Student: The target is NAD(P)H-quinone oxidoreductase subunit O from Prochlorococcus marinus: MTDSIPKKPFKKGSLVFVDRENYIKSIEALASDDDLPNYVFEGPGEILSVKDEYAQVRWRRPVPDVWLKLDQLKEYTQ

The starting nanobody, numbered sequentially along its chain, is: EVQLLESGGGEVQPGGSLRLSCAASGFTLSKYFLSWYRQAPGKQREWVSTILTESVALYAESVKGRFTISRDNAKNTLYLQMSSLRAEDTAVYYCAKSKFAIFASPGDEASMAYWGQGTLVTVKP

Predicted starting complex, target first:
């Protein structure tokens, strides 16, 4: 019997980043006044909390925690 | 051209209430993260609140439970409902629009693209 396991949604502790190629094609990138800072593309970011379609993310850099839309995030693999 | 215009400031007694408005033009306000900041005389500008969605809002600890941020997308207008006002709430209040549609850094002024001119709130001693 073959089980189909859906991909887990992102949660507190998940390591994530923003995929640059996916982001630059998005409606959200077209609506923005400036490029996102490079650290969101480089990752990793750790999800601190999730509220509705947004996650608060902490980066392994001396930069502020930020809120990002979940549909722009990808799982970071080291 | 992006413009933000605050209104609704004035004098109020301690414990009183005011509602500030920020009329936006030149952009669709619901596509961006919007914030309120304030600056008391002789102090640095400080973050007050940021709205992410109609159901997700963030507040500075000093205003939690007293202030409510909201928006009316049909009027393209941001609001700050202030209640239980105190003397330390006296400040010029500014609304601000983020640079980004998917990225918010509450309290980081560098991530804000546009600012209003401010509206003065005075809470009498």
């Amino acid at each position: 019997m073959t089980d189909s396991i859906p991909k887990k949604p992102f949660k507190k502790g998940s390591l994530v980043f923003v995929d640059r190629e996916n982001y630059i094609k998005s409606i959200e990138a077209l609506a923005s006044d400036d490029d996102l800072p490079n650290y969101v593309f480089e990752g990793p970011g750790e999800i601190l909390s999730v509220k509705d379609e947004y996650a608060q993310v902490r980066w392994r850099r001396p930069v502020p925690d930020v809120w990002l839309k979940l549909d722009q995030l990808k799982e970071y693999t080291q | 051209e992006v413009q933000l215009l605050e209104s609704g400031g004035g004098e109020v007694q301690p414990g009183g209430s005011l509602r500030l408005s920020c009329a936006a033009s030149g952009f669709t306000l619901s596509k961006y993260f919007l914030s309120w900041y304030r600056q008391a005389p002789g102090k640095q500008r400080e973050w007050v609140s940021t709205i992410l969605t109609e159901s997700v809002a963030l507040y500075a600890e000093s205003v939690k439970g007293r202030f409510t941020i909201s928006r009316d997308n049909a009027k393209n207008t941001l609001y700050l409902q202030m209640s239980s006002l105190r003397a330390e709430d006296t400040a010029v209040y500014y609304c601000a629009k983020s640079k980004f549609a998917i990225f918010a850094s509450p309290g980081d002024e560098a991530s804000m693209a546009y600012w209003g001119q401010g509206t003065l709130v005075t809470v009498k001693p």

Tutor: All structures and binding effects here are computed predictions, not measurements.

Student: What does F100R do in the nanobody's CDR3, where phenylalanine lies against target loop residues D34, D35 and L36?

Tutor: Predicted binding is reduced. Arginine touches target S32 and L36 and hydrogen-bonds to the D35 backbone, but forms no salt bridge. Although acidic, this loop may prefer a nonpolar partner here.

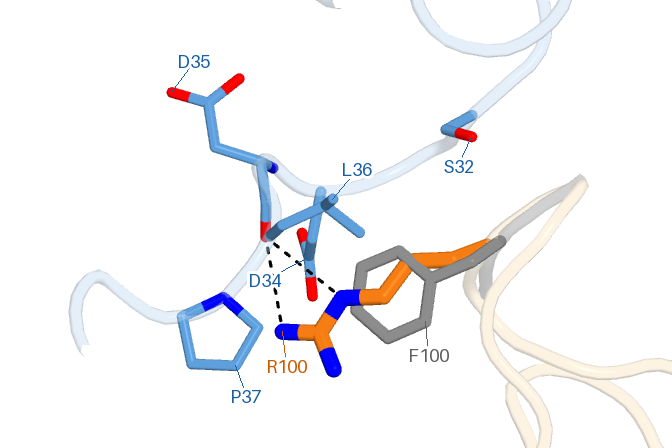
F100R beside target D34, D35 and L36, with the old side chain gray, the new one orange and target residues blue. In every panel, a dashed line is a polar contact in that particular model; only those that persist from model to model count as bonds in the text.

Student: And V56S in CDR2? The valine touches target K51 and D52.

Tutor: Computed binding probably goes down. Serine hydrogen-bonds to target D52 and meets Y54, but leaves K51. The polar contact may not repay the lost nonpolar one.

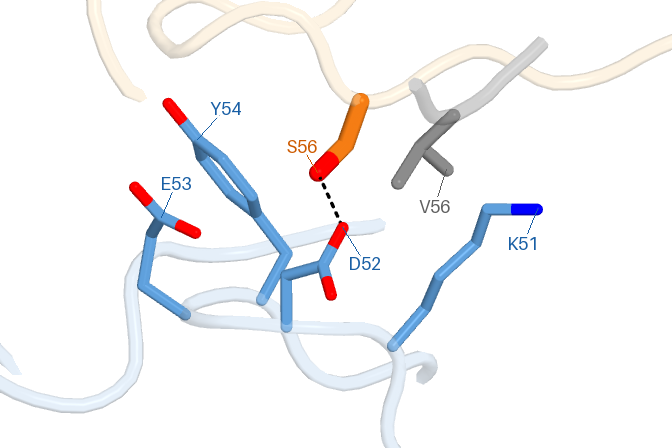
V56S with target K51, D52, E53 and Y54.

Student: D108 in CDR3 only grazes target P64. What about D108M?

Tutor: It is predicted to impair binding. Methionine settles against P64, while binder I102 loses target L68. A peripheral gain may cost a more central contact.

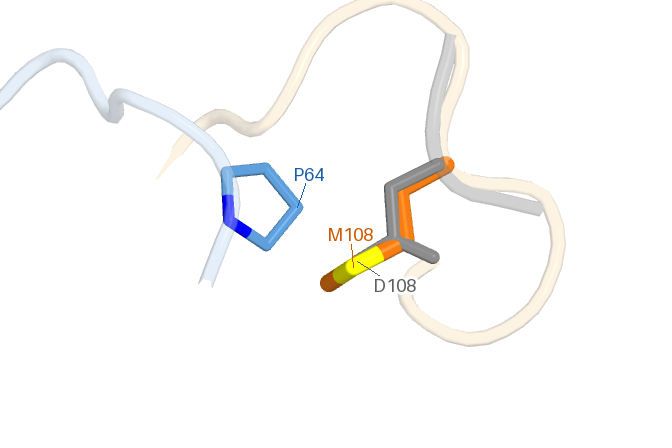
D108M next to target P64.

Student: How does S55R/I102N fare? S55 hydrogen-bonds to target D52, while I102 touches target Y23, E28, L36, L68 and Q72 and pairs backbones with K69.

Tutor: Predicted binding is slightly improved, making this variant the template for further substitutions. R55 forms a salt bridge with D52, while N102 keeps only E28. The charge pair may outweigh the lost packing, but neither substitution is tested alone.

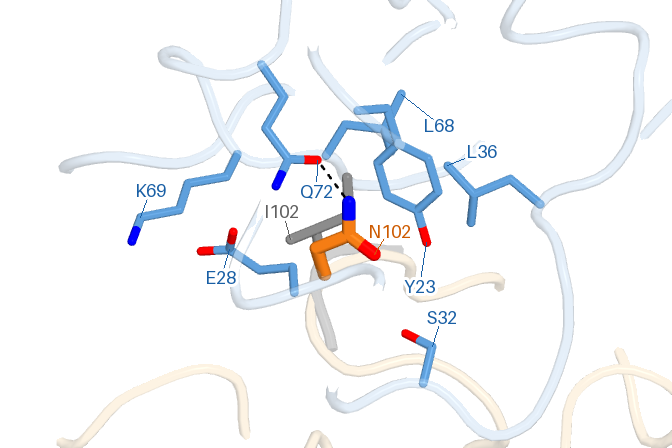
I102N among target Y23, E28, L36, L68, K69 and Q72.

Student: What about E54T, at a CDR2 position with no lasting target contact?

Tutor: Predicted binding is essentially unchanged, so the template stays. Threonine finds no steady partner either, which may explain the indifference.

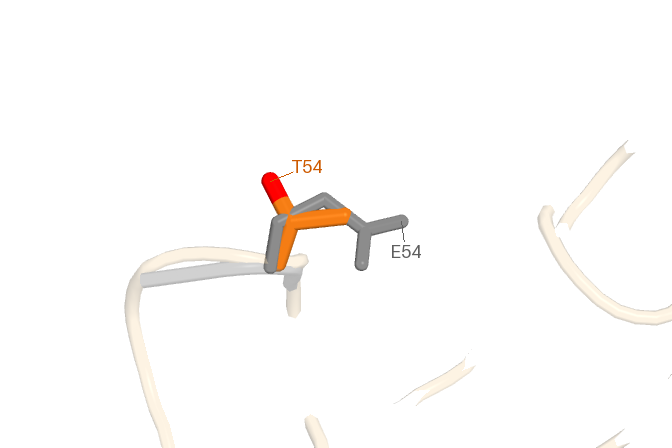
E54T, with no target residue near enough to draw.

Student: In CDR1, F33 rests against target Y54. What happens with F33L?

Tutor: Computed binding goes up, and this becomes the template. Leucine keeps the Y54 contact, and binder N102 gains the backbone hydrogen bond to target K69. The smaller side chain perhaps lets CDR3 seat better.

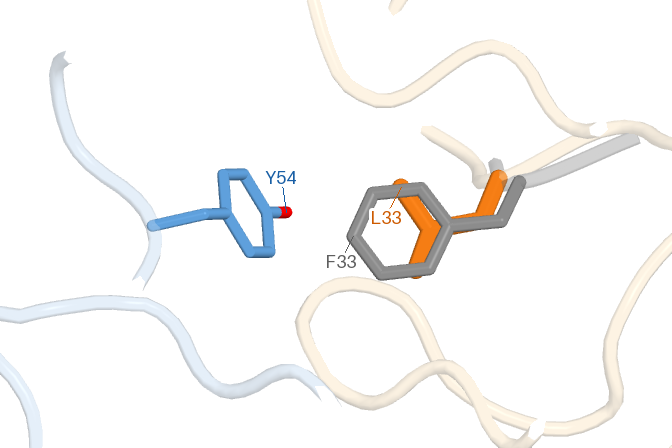
F33L against target Y54.

Student: And L58F/K99N? Binder L58 touches target W67; binder K99 pairs backbones with target D33 and forms a salt bridge with D34.

Tutor: Predicted binding is reduced. F58 adds target K51, and N99 keeps the backbone bond but cannot form the salt bridge. Binder N102 also loses its bond to target K69. Lost charge or added bulk could be responsible.

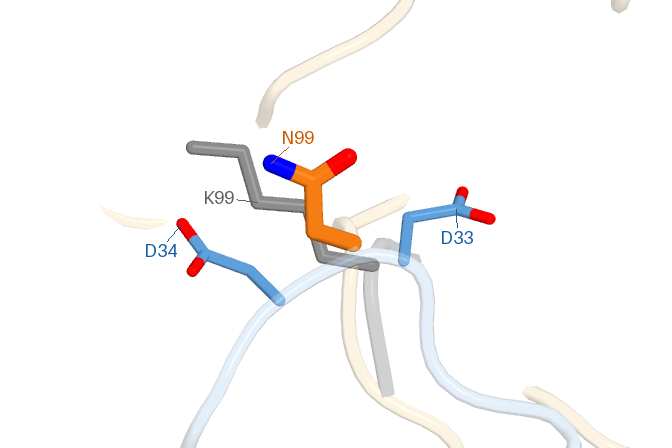
K99N beside target D33 and D34.

Student: T53 in CDR2 lies against target E53 and Y54. What does T53S do?

Tutor: Computed binding stays about level, and threonine is retained. Serine hydrogen-bonds to target E53 but gives up the packing, possibly an even trade.

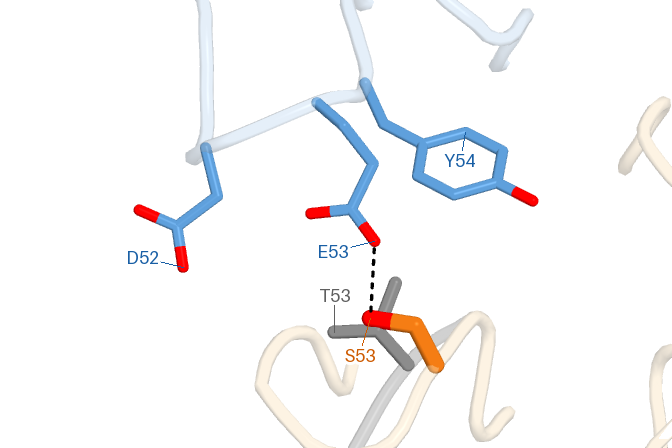
T53S with target D52, E53 and Y54.

Student: What about A104V in CDR3, where alanine's backbone hydrogen-bonds to that of target W67?

Tutor: Predicted binding is about unchanged, so the template stands. Valine makes the same bond, which plausibly depends little on which of these side chains is present.

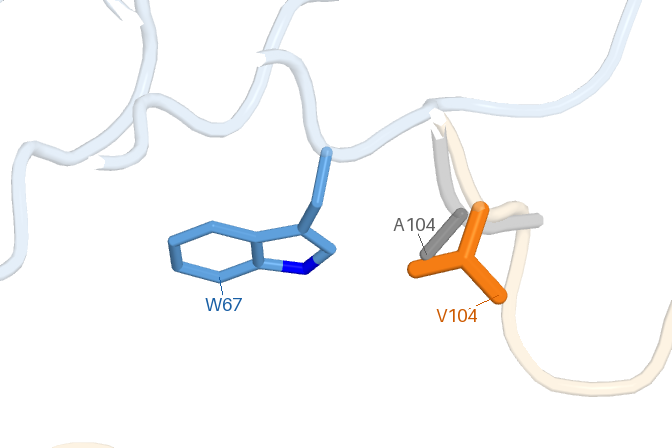
A104V alongside target W67.

Student: And the pair V56A/A104V, which also replaces the valine touching target K51 and D52?

Tutor: It is predicted to improve binding, and both substitutions enter the template. A56 keeps K51, binder A57 gains a backbone hydrogen bond to that lysine, and binder T53 hydrogen-bonds to D52. Since A104V alone is neutral, V56A probably drives the gain, perhaps by letting CDR2 approach more closely, though the two may cooperate.

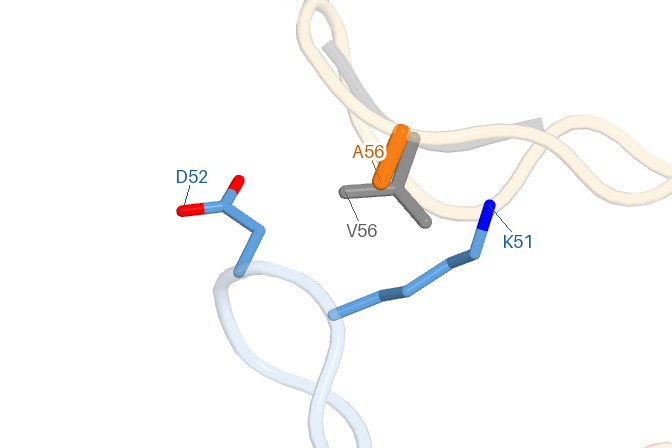
V56A near target K51 and D52.

Student: How about A56Y/F100Y? A56 touches target K51, and F100 covers target D34, D35 and L36.

Tutor: Computed binding goes down. Y56 reaches target W67 and Y100 hydrogen-bonds to the D35 backbone, but binder A57 loses its bond to K51. Bulk at 56 may displace CDR2, although F100Y could contribute.

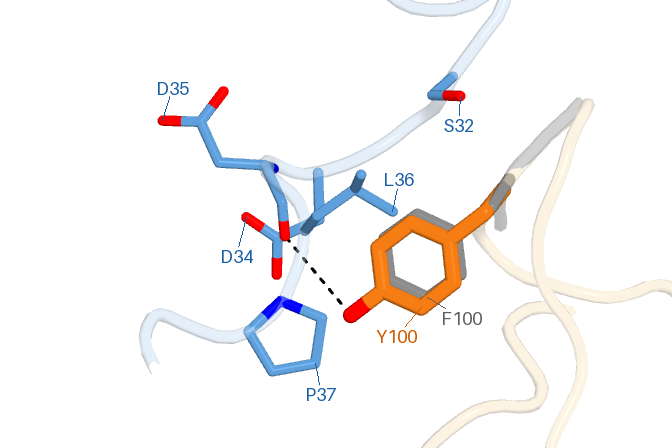
F100Y beside target S32, D34, D35, L36 and P37.

Student: What does L33F/N102H do? L33 touches target Y54; N102 now touches target E28 and hydrogen-bonds to Q72 and the K69 backbone.

Tutor: This variant is predicted to impair binding. F33 adds target W67, while H102 trades both hydrogen bonds for one to Y54. Undoing the favorable leucine substitution is a likely cause.

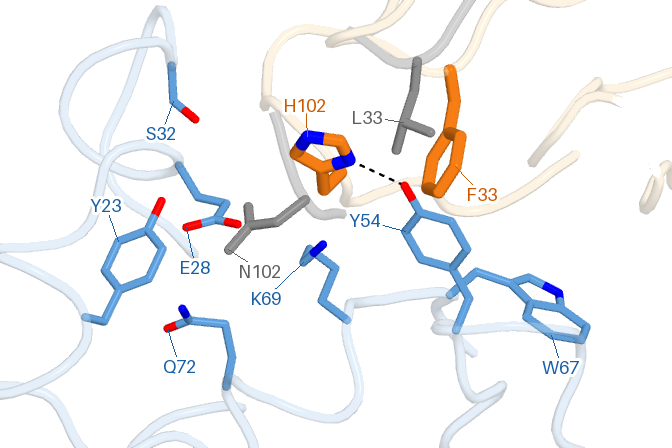
L33F/N102H with target E28, Y54, W67, K69 and Q72.

Student: And T53Y/F103V? Binder T53 contacts target D52, E53 and Y54, while F103 sits among target L36, P37, V40, V66 and L68.

Tutor: Predicted binding is greatly reduced. The complex cannot be placed reliably, so there are no new contacts to read. Valine may underfill the hydrophobic patch, tyrosine may crowd CDR2, or both.

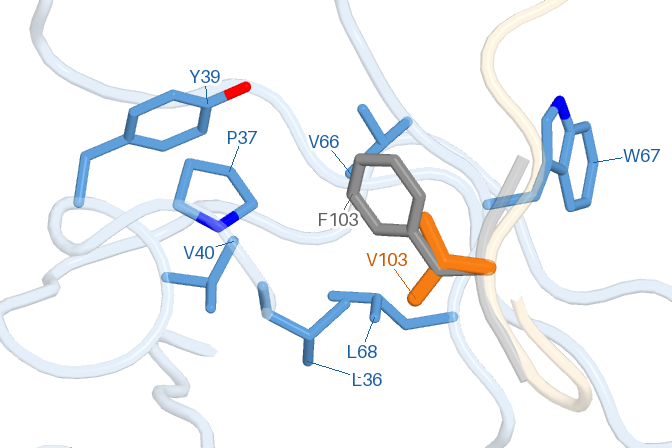
F103V among target L36, P37, V40, V66 and L68.

Student: What about F100V/F103M, replacing the rings on the target's D34 to L36 loop and on that hydrophobic patch?

Tutor: Computed binding holds roughly steady, and the template is kept. V100 touches target S32 and L36, and M103 retains the whole patch except V40. A long, flexible hydrophobic side chain can apparently stand in for the ring at 103.

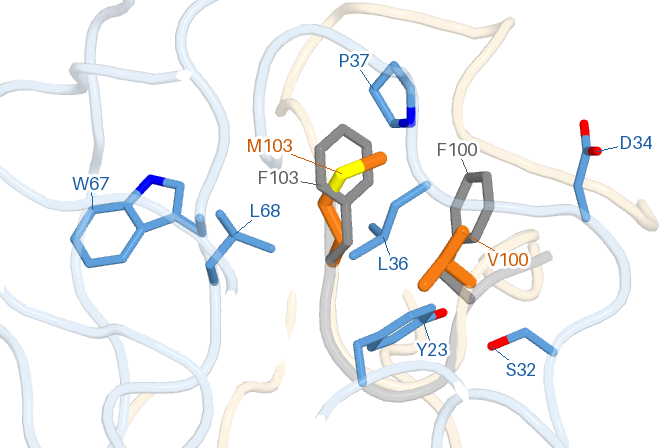
F100V/F103M with target S32, D34, L36, P37 and L68.

Student: How does L33F/L52F fare? Both binder leucines touch target Y54, and L52 also meets W67.

Tutor: Computed binding falls sharply. The phenylalanines keep those partners, but binder T53 loses target D52 and E53. Two larger rings beside Y54 may push CDR2 out of position.

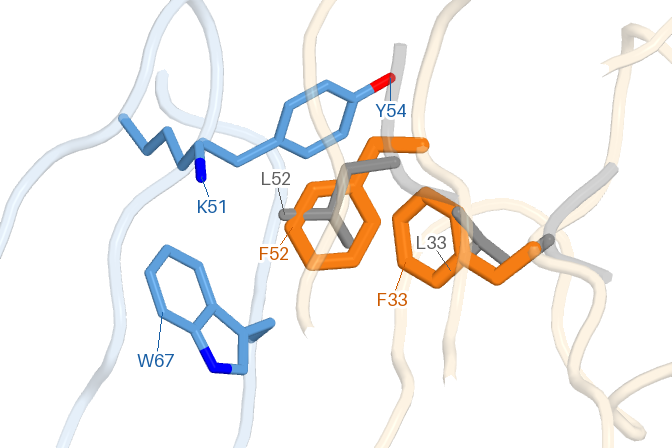
L33F/L52F near target K51, Y54 and W67.

Student: And A57Y/K99N? These binder residues hydrogen-bond through their backbones to target K51 and D33, respectively.

Tutor: Predicted binding is reduced. Both bonds persist, so the contacts offer no clear explanation. Both K99N variants fare worse, hinting that positive charge helps near this acidic loop, but neither isolates it.

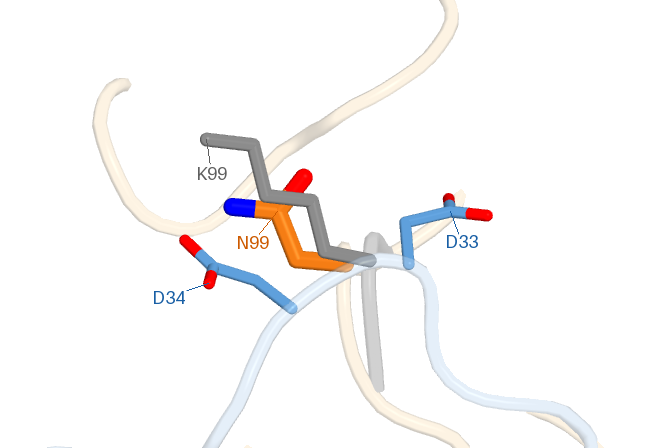
K99N with target D33 and D34.

Student: Binder A101 touches target E28, and its backbone hydrogen-bonds to S32. What does A101Y do?

Tutor: Predicted binding is roughly unchanged, and alanine stays. Tyrosine adds target I27 and A31, while binder Y32 loses its hold on A31, so the gain and loss may cancel.

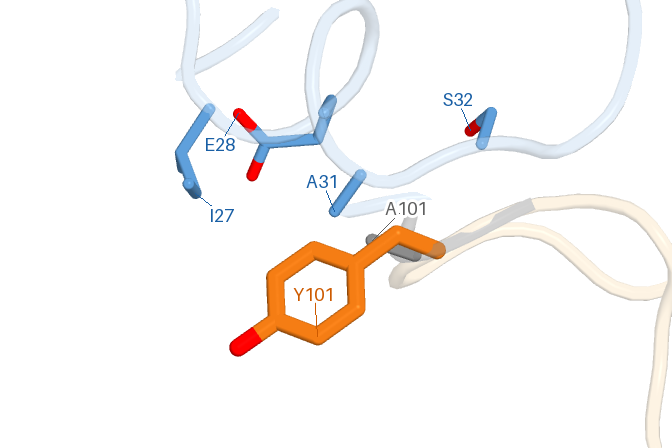
A101Y beside target I27, E28, A31 and S32.

Student: What about N102H alone, replacing the asparagine that contacts target E28, K69 and Q72?

Tutor: Computed binding barely moves, leaving the template in place. Histidine again hydrogen-bonds to target Y54 and touches E28 and K69. That points to L33F as the likely liability in L33F/N102H.

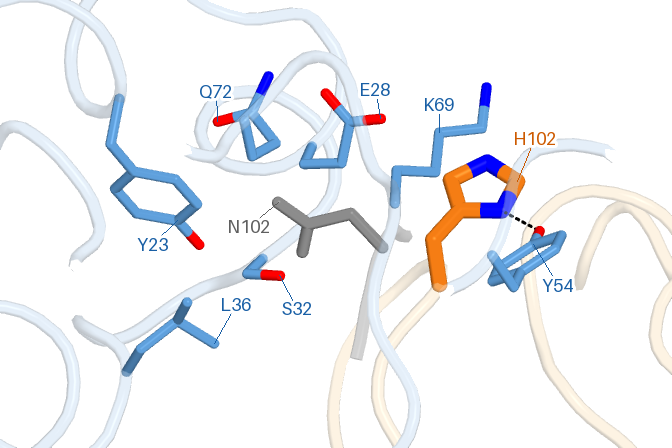
N102H among target E28, Y54, K69 and Q72.

Student: Which design is best overall?

Tutor: The template carrying F33L/S55R/V56A/I102N/A104V. Its predicted binding is greatly improved over the start, with moderate confidence in the modelled interface. Its sequence is: EVQLLESGGGEVQPGGSLRLSCAASGFTLSKYLLSWYRQAPGKQREWVSTILTERAALYAESVKGRFTISRDNAKNTLYLQMSSLRAEDTAVYYCAKSKFANFVSPGDEASMAYWGQGTLVTVKP

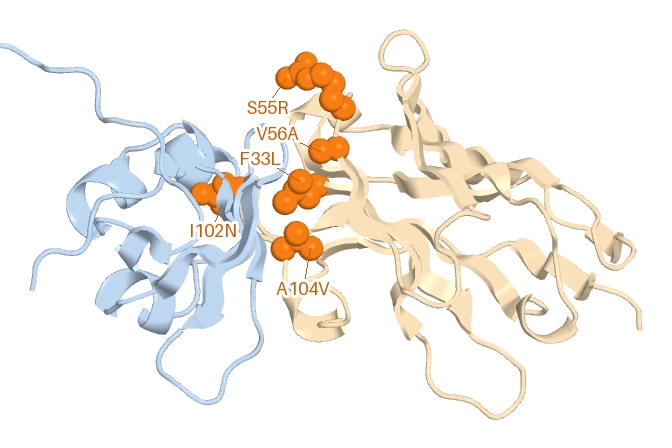
The final complex, with the target pale blue, the binder pale orange and side chains that differ from the start as orange spheres.

Student: What does this target want from a binder?

Tutor: In CDR3, the predictions favor a sizeable hydrophobic side chain at 103, phenylalanine or perhaps methionine, for the target patch around L36, P37, V66 and L68. They favor a nonpolar residue at 100, and the best design keeps K97 and K99 by the target's acidic loop. Binder positions 99, 101, 102 and 104 supply backbone hydrogen bonds, and the last three tolerate some side-chain variation.

In CDR1 and CDR2, the predictions favor leucines at 33 and 52 against target Y54, alanine at 56 beside target K51, a small hydroxyl side chain at 53 and probably arginine at 55 for target D52. They disfavor arginine at 100, methionine at 108 and probably serine at 56. Aromatic bulk at 33 or added within CDR2 also looks best avoided, as do valine at 103 and loss of the charge at 99, though only position 33 among these is tested alone.